Student: The target is a DUF7508 domain-containing protein: MPIRKPWIQPSEDSIRAIPAVVGVYEIADAEGNLLYIGQAGGREPFGLRTRIALHFGGADPNSVLRERAAQFRWEANQQYTTKRLEMLMQFQRDEGLEWPPAHTAGDWRDTPQLGRLRRSESTRRSSG

The starting nanobody is: QVQLVESGGGMVQPGGSLRLSCAASGFTLSRYVMSWVRRAPGKGPEWVSVIAPKFGLTSYADSVEGRFTISRDNAKNTLYLQMNSLKPEDTALYYCARAEMQSPPLRVEYWGQGTQVTVSS

In silico complex, binder last:
Amino acid sequence: MPIRKPWIQPSEDSIRAIPAVVGVYEIADAEGNLLYIGQAGGREPFGLRTRIALHFGGADPNSVLRERAAQFRWEANQQYTTKRLEMLMQFQRDEGLEWPPAHTAGDWRDTPQLGRLRRSESTRRSSG
Amino acid sequence: QVQLVESGGGMVQPGGSLRLSCAASGFTLSRYVMSWVRRAPGKGPEWVSVIAPKFGLTSYADSVEGRFTISRDNAKNTLYLQMNSLKPEDTALYYCARAEMQSPPLRVEYWGQGTQVTVSS
Repeated sequence: MPIRKPWIQPSEDSIRAIPAVVGVYEIADAEGNLLYIGQAGGREPFGLRTRIALHFGGADPNSVLRERAAQFRWEANQQYTTKRLEMLMQFQRDEGLEWPPAHTAGDWRDTPQLGRLRRSESTRRSSG
Repeated sequence: QVQLVESGGGMVQPGGSLRLSCAASGFTLSRYVMSWVRRAPGKGPEWVSVIAPKFGLTSYADSVEGRFTISRDNAKNTLYLQMNSLKPEDTALYYCARAEMQSPPLRVEYWGQGTQVTVSS
């Protein structure tokens, strides 16, 4: 399920307003094209706030995010690993089994192994 | 070669103050997530504070919020931790740390030898 919230423009105030909690987030370009689906877990120092802030400001080691990141949104969620996988699987169903562009950038090392899409009793392909 | 050299530790009475310094060499400190990490006797490492490269964002452990301030001086390539209202539970070996940023979650990539802070009456 995608995050059902408006896109947020990055600024000192909007980044500071991010809570220091666990959850999931999305990064998009200026036109709203999704670039990355991420998470911040309990081992992330200060949660979503620090993780999202790194994507904005020119120092992100992910070249796609460094060059194109323009908008973000987040959801506090204790089940962040499961939620992130659901968001990635939905993107792949909608986008012809493609990853969001930043997931395959260079030597970025946070591309989850989805393997084959898990089939459900209500197959997604029949609705497409 | 990356080096981090901490200094400024010592003995202090409860309620006192210390300022820790970390001289960085081999990289531009302001381009990285920098942190202070401490290890108290008999305990594992604890993130004390984090400073992000952009937006000047700082975050602190609940136990030090309001008493400690992380900062950096980009001209000197030096990280600081101002510690006020020190308590016995702040007694620890304090490390300056550079976080590895190529994959989440943040992990310590480099740290120095640490500087001892001892708070006792």

Tutor: Every structure and every shift in binding here is a prediction rather than a measurement.

Student: Numbering sequentially along each chain, the first step is S59K in the binder's CDR2. Is predicted binding enhanced?

Tutor: No, it is greatly diminished. S59 rests against target F46, and with lysine the model cannot place the binder reliably. Possibly a long, positive side chain fits poorly so close to target R49.

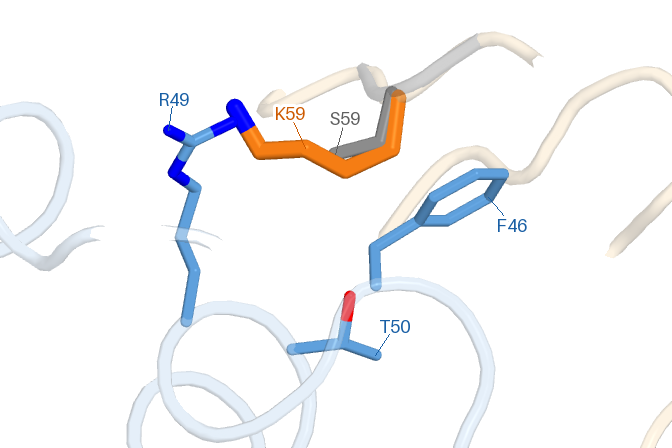
S59K laid onto the earlier pose near target F46, R49 and T50, with the old side chain gray, the new one orange and target residues blue. The close-ups each come from a single predicted structure, whose polar contacts are dashed; the text follows the consensus of the predictions, so the two can differ.

Student: What's the predicted effect of L57F, also in CDR2?

Tutor: Neutral. Leucine contacts target R49, whereas phenylalanine lies against S11, I15, F56 and G57. Binder F55 also trades target E12 for G57. One set of contacts seems to replace another of similar worth, so the starting sequence remains the working design.

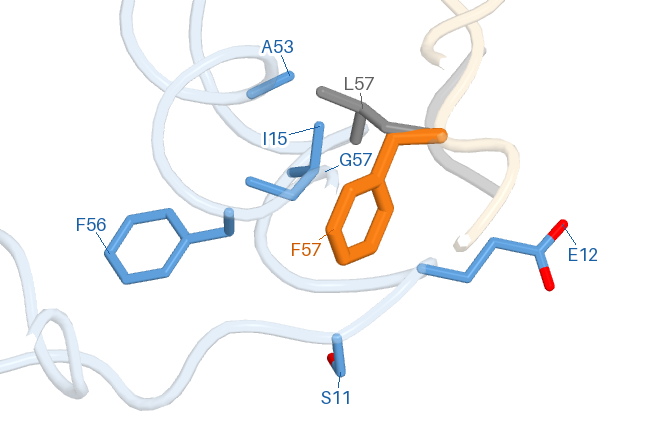
L57F, with the old binder laid onto the new pose, near target S11, I15, F56 and G57.

Student: Is modelled binding lost with S59G?

Tutor: No, it's preserved. Glycine gives up most of the contact with target F46, but M101 in the binder's CDR3 gains a backbone hydrogen bond to target R51 and contacts with L54 and D60, which may compensate.

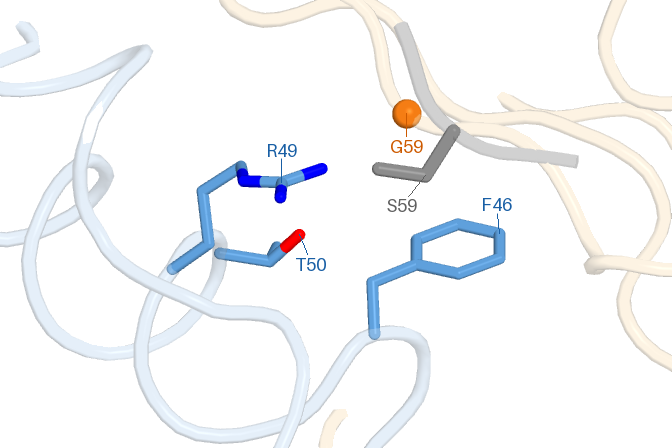
S59G beside target F46, R49 and T50.

Student: Is L57D predicted to be favourable or unfavourable for binding?

Tutor: Unfavourable. Leucine's packing against target R49 gives way to a salt bridge with R16. Binder L106 gains target F46, while binder P105 loses target R43. Since leucine and phenylalanine both serve here, the salt bridge may not repay the cost of stripping water from a charge.

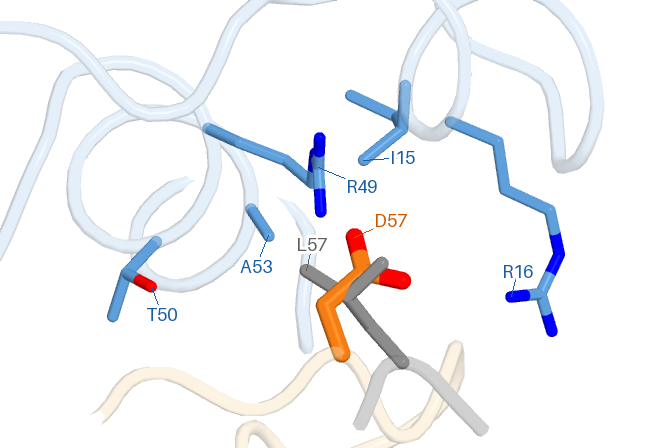
L57D beside target I15, R16 and R49.

Student: Does S59N enhance computed binding?

Tutor: No, it is essentially unaltered. Asparagine keeps target F46, reaches R49 and hydrogen-bonds to T50, and binder M101 gains the same contacts as with S59G. A modest polar side chain appears to fit, but the extra contacts bring no clear advantage.

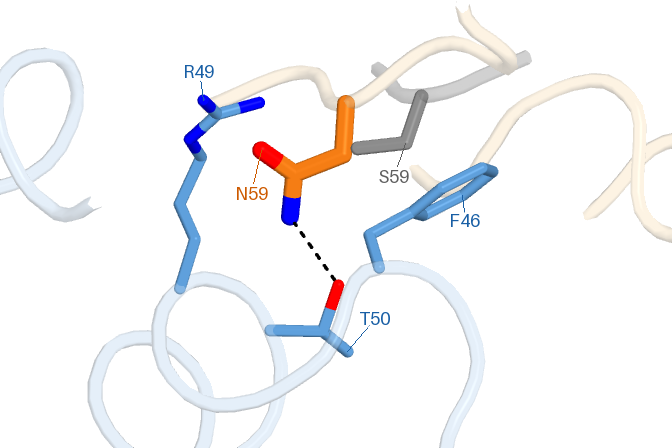
S59N beside target F46, R49 and T50.

Student: What's the expected effect of P105W, in CDR3?

Tutor: Neutral. Proline touches target R43 and E44, while tryptophan keeps only R43. Binder P104 loses target R51, but binder M101 settles against R51, L54 and H55, perhaps balancing the losses.

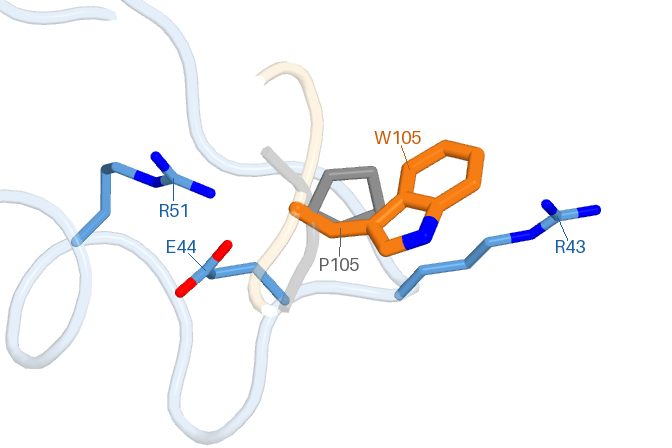
P105W beside target R43, E44 and R51.

Student: Is binding lost with V50S, in CDR2?

Tutor: Yes, predicted binding declines sharply. Valine sits against the ring of target F46, and the serine variant yields no trustworthy arrangement of the complex. A small hydroxyl side chain is probably a poor substitute beside that nonpolar surface.

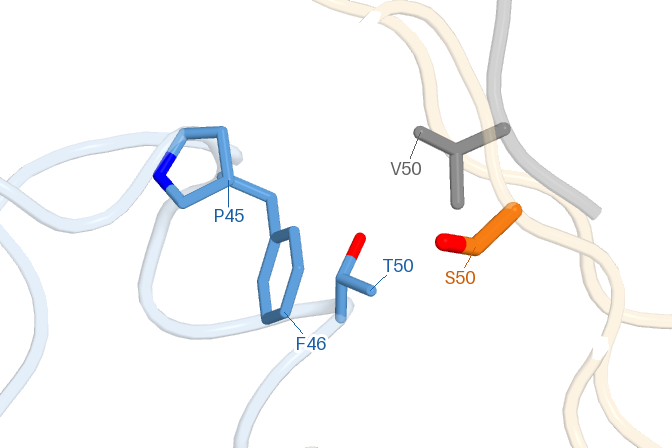
V50S beside target P45, F46 and T50.

Student: Tell me whether F55K, in CDR2, is favourable or unfavourable.

Tutor: Favourable for predicted binding, and it joins the working design. Phenylalanine lies on target S11, E12 and I15, whereas lysine lies against G57. Binder V33, V50 and K54 lose their respective contacts with target L54, F46 and G57, so the contacts don't explain the gain. Lysine may simply suit a partly exposed spot beside this target loop.

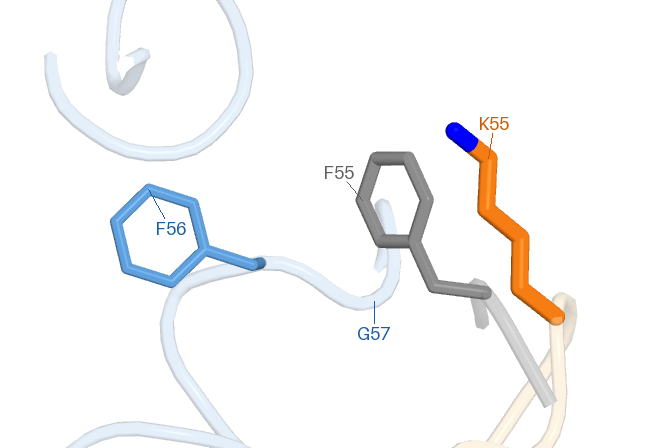
F55K, with the old binder laid onto the new pose, near target F56 and G57.

Student: With K55 in place, is predicted binding enhanced by S59G?

Tutor: No, diminished. In this working design, S59 both touches target F46 and hydrogen-bonds to T50. Glycine loses the bond and only grazes F46, and binder V50 loses target P45. New contacts from binder V33, M101 and Q102 don't make up for it. The same change is neutral in the starting design, perhaps because serine has no such bond to lose there.

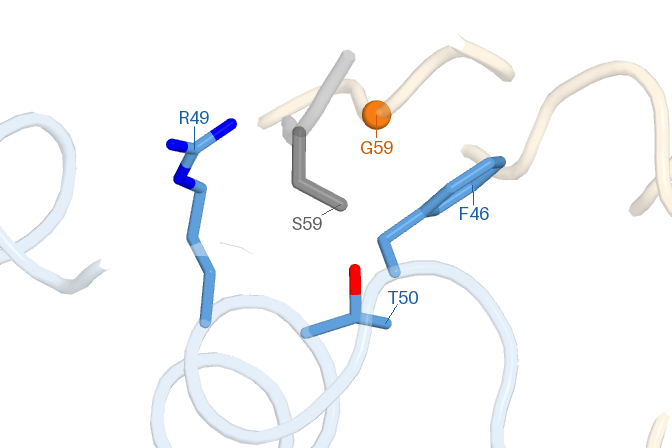
S59G in the K55 design, beside target F46, R49 and T50.

Student: How does P104A, in CDR3, affect modelled binding?

Tutor: Neutrally. Proline leans on target R51, while alanine only skims E44, R51 and D110. Binder V33, M101 and Q102 pick up target L54, A59 and P61 respectively, which may offset the loss.

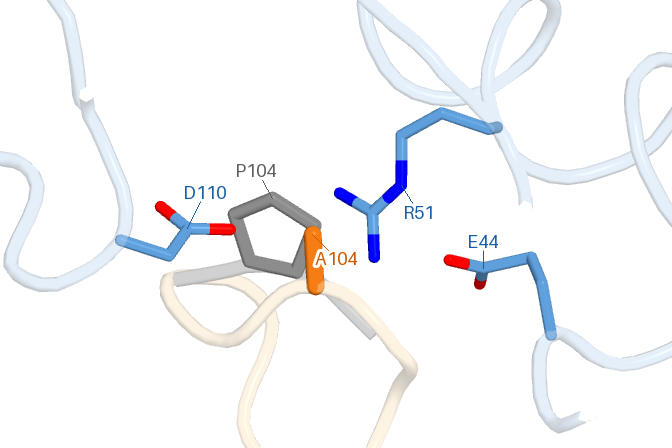
P104A beside target E44, R51 and D110.

Student: Is binding lost with P104W?

Tutor: No, it's predicted to hold steady. Tryptophan retains target R51 and adds Y36, H55 and W108, with further contacts from binder V33, V50 and L57. There is evidently room for a large ring, though the contacts don't reveal why it brings no benefit.

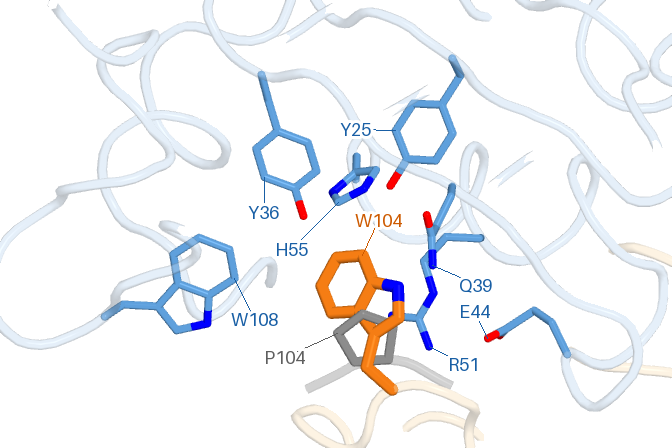
P104W among target Y36, R51, H55 and W108.

Student: Is K54N, in CDR2, favourable or unfavourable?

Tutor: Neither; it looks neutral in the prediction. Lysine contacts target A59, while asparagine hardly reaches G58, and binder V33 regains target L54. The positive charge at binder position 54 seems dispensable.

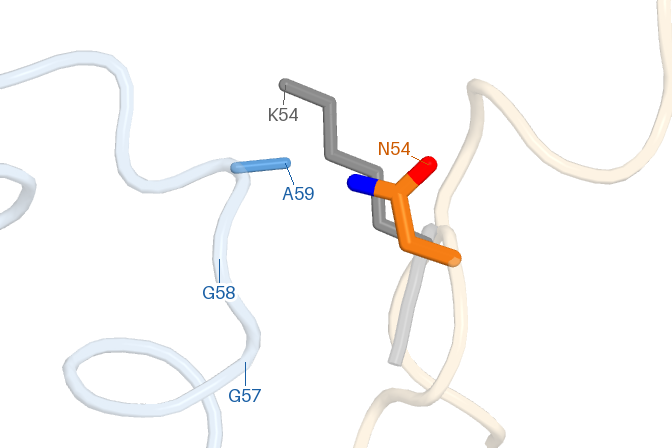
K54N beside target G57, G58 and A59.

Student: Is computed binding enhanced by K54G?

Tutor: No, it stays about level. The contact with target A59 shrinks to a faint one with G57. Binder E65 loses its salt bridge to target R16, while binder V50 regains target F46. As with asparagine, this suggests the lysine side chain contributes little.

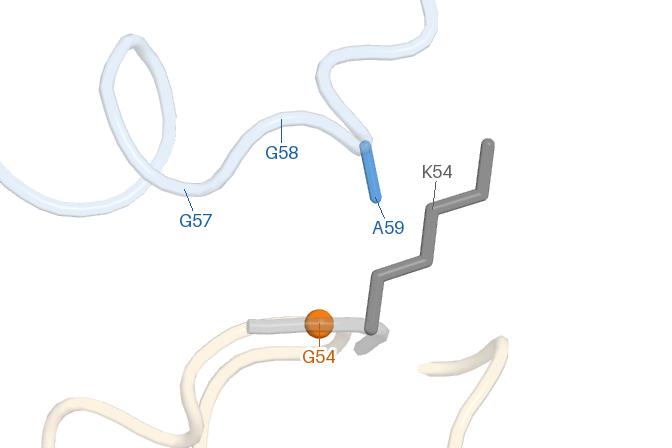
K54G beside target G57, G58 and A59.

Student: What's the effect of P105I on predicted binding?

Tutor: Negative. Proline fits against target R43 and E44, but isoleucine merely brushes E44 and R51. Binder P104 also loses target R51, although binder V50, M101 and S103 gain contacts. Tryptophan, tolerated in the starting design, keeps target R43, so losing both R43 and E44 may matter more than losing proline's rigidity.

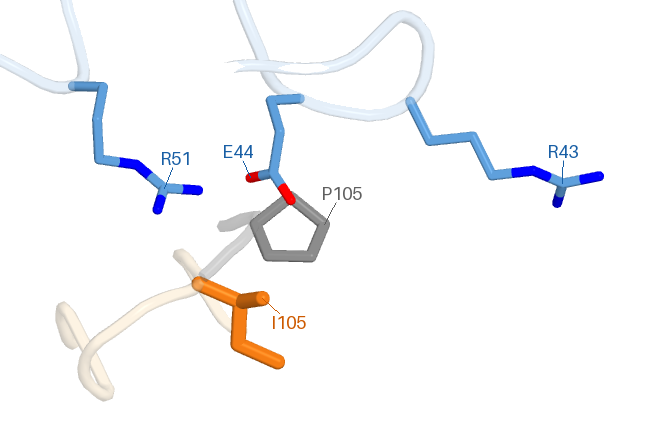
P105I beside target R43, E44 and R51.

Student: Does P104T cost any binding?

Tutor: No, modelled binding is preserved. Threonine meets target R51 as proline does, and binder S103 adds a backbone hydrogen bond to it. Binder L57 and Q102 gain target E12 and P61 respectively. With no clear improvement, the working design keeps proline.

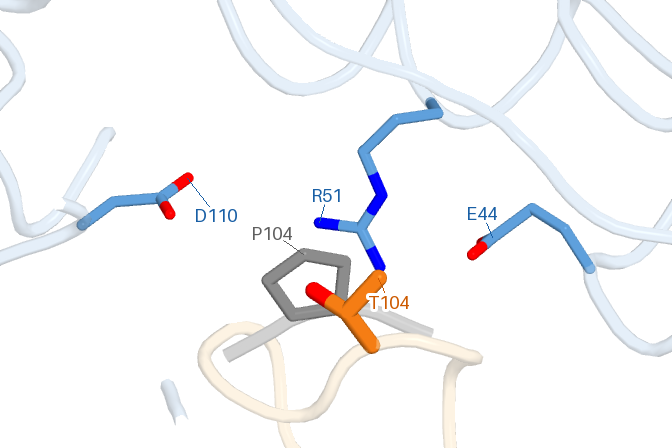
P104T beside target E44, R51 and D110.

Student: Would you call Q102K, in CDR3, favourable or unfavourable?

Tutor: Strongly favourable in the prediction, and it is carried forward. Glutamine has only glancing contact with target P61 and D107. With lysine, a backbone hydrogen bond links this position to target W108, and binder V33 regains target L54. The loop may be better seated, and a positive charge may suit the acidic D107 nearby, though no salt bridge appears.

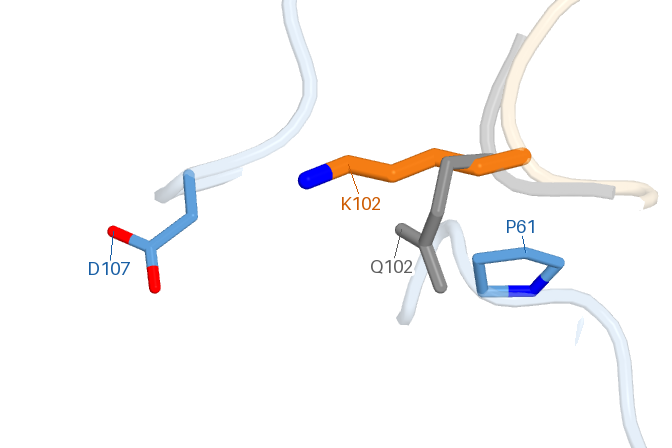
Q102K beside target P61 and D107.

Student: With K102 in place, does P104A enhance predicted binding?

Tutor: No, it diminishes it. Alanine again exchanges proline's packing on target R51 for marginal contact, even though binder S103 gains a backbone hydrogen bond to R51 and binder V50 regains target F46. The change is neutral before Q102K, so the loop may now depend more on proline's shape or packing.

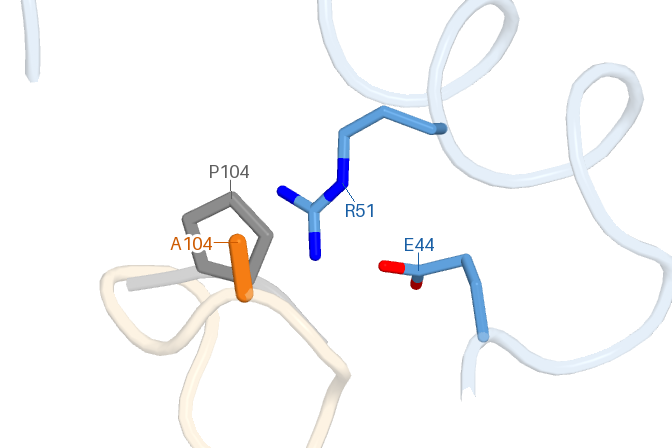
P104A in the K55/K102 design, beside target E44 and R51.

Student: Which design comes out best overall?

Tutor: F55K/Q102K, which is predicted to bind far better than the start, with moderate confidence in its interface. Its sequence is: QVQLVESGGGMVQPGGSLRLSCAASGFTLSRYVMSWVRRAPGKGPEWVSVIAPKKGLTSYADSVEGRFTISRDNAKNTLYLQMNSLKPEDTALYYCARAEMKSPPLRVEYWGQGTQVTVSS

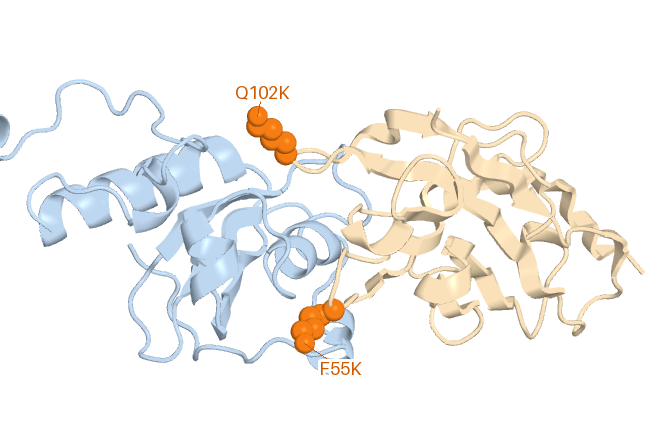
The whole final complex, with the target pale blue, the binder pale orange and the side chains of F55K/Q102K as orange spheres.

Student: So what does this target want from a binder?

Tutor: The predictions favour nonpolar cover for target P45, F46 and L54, supplied by binder V33, W47, V50 and L106. Beside that patch, binder position 59 suits a small polar side chain that can hydrogen-bond to target T50. Position 57 accepts leucine or phenylalanine, and position 55 does better with lysine than phenylalanine. Framework residues D62 and E65 form modelled salt bridges to target R49 and R16, though no change tests them directly.

In CDR3, the predictions favour lysine at 102, with the prolines kept at 104, against target R51, and at 105, against R43 and E44. They argue against serine at 50, lysine at 59, aspartate at 57 and isoleucine at 105. Position 54 is forgiving, but glycine at 59 and alanine at 104 are best avoided, since each looks harmless in one design and lowers predicted binding in an improved one.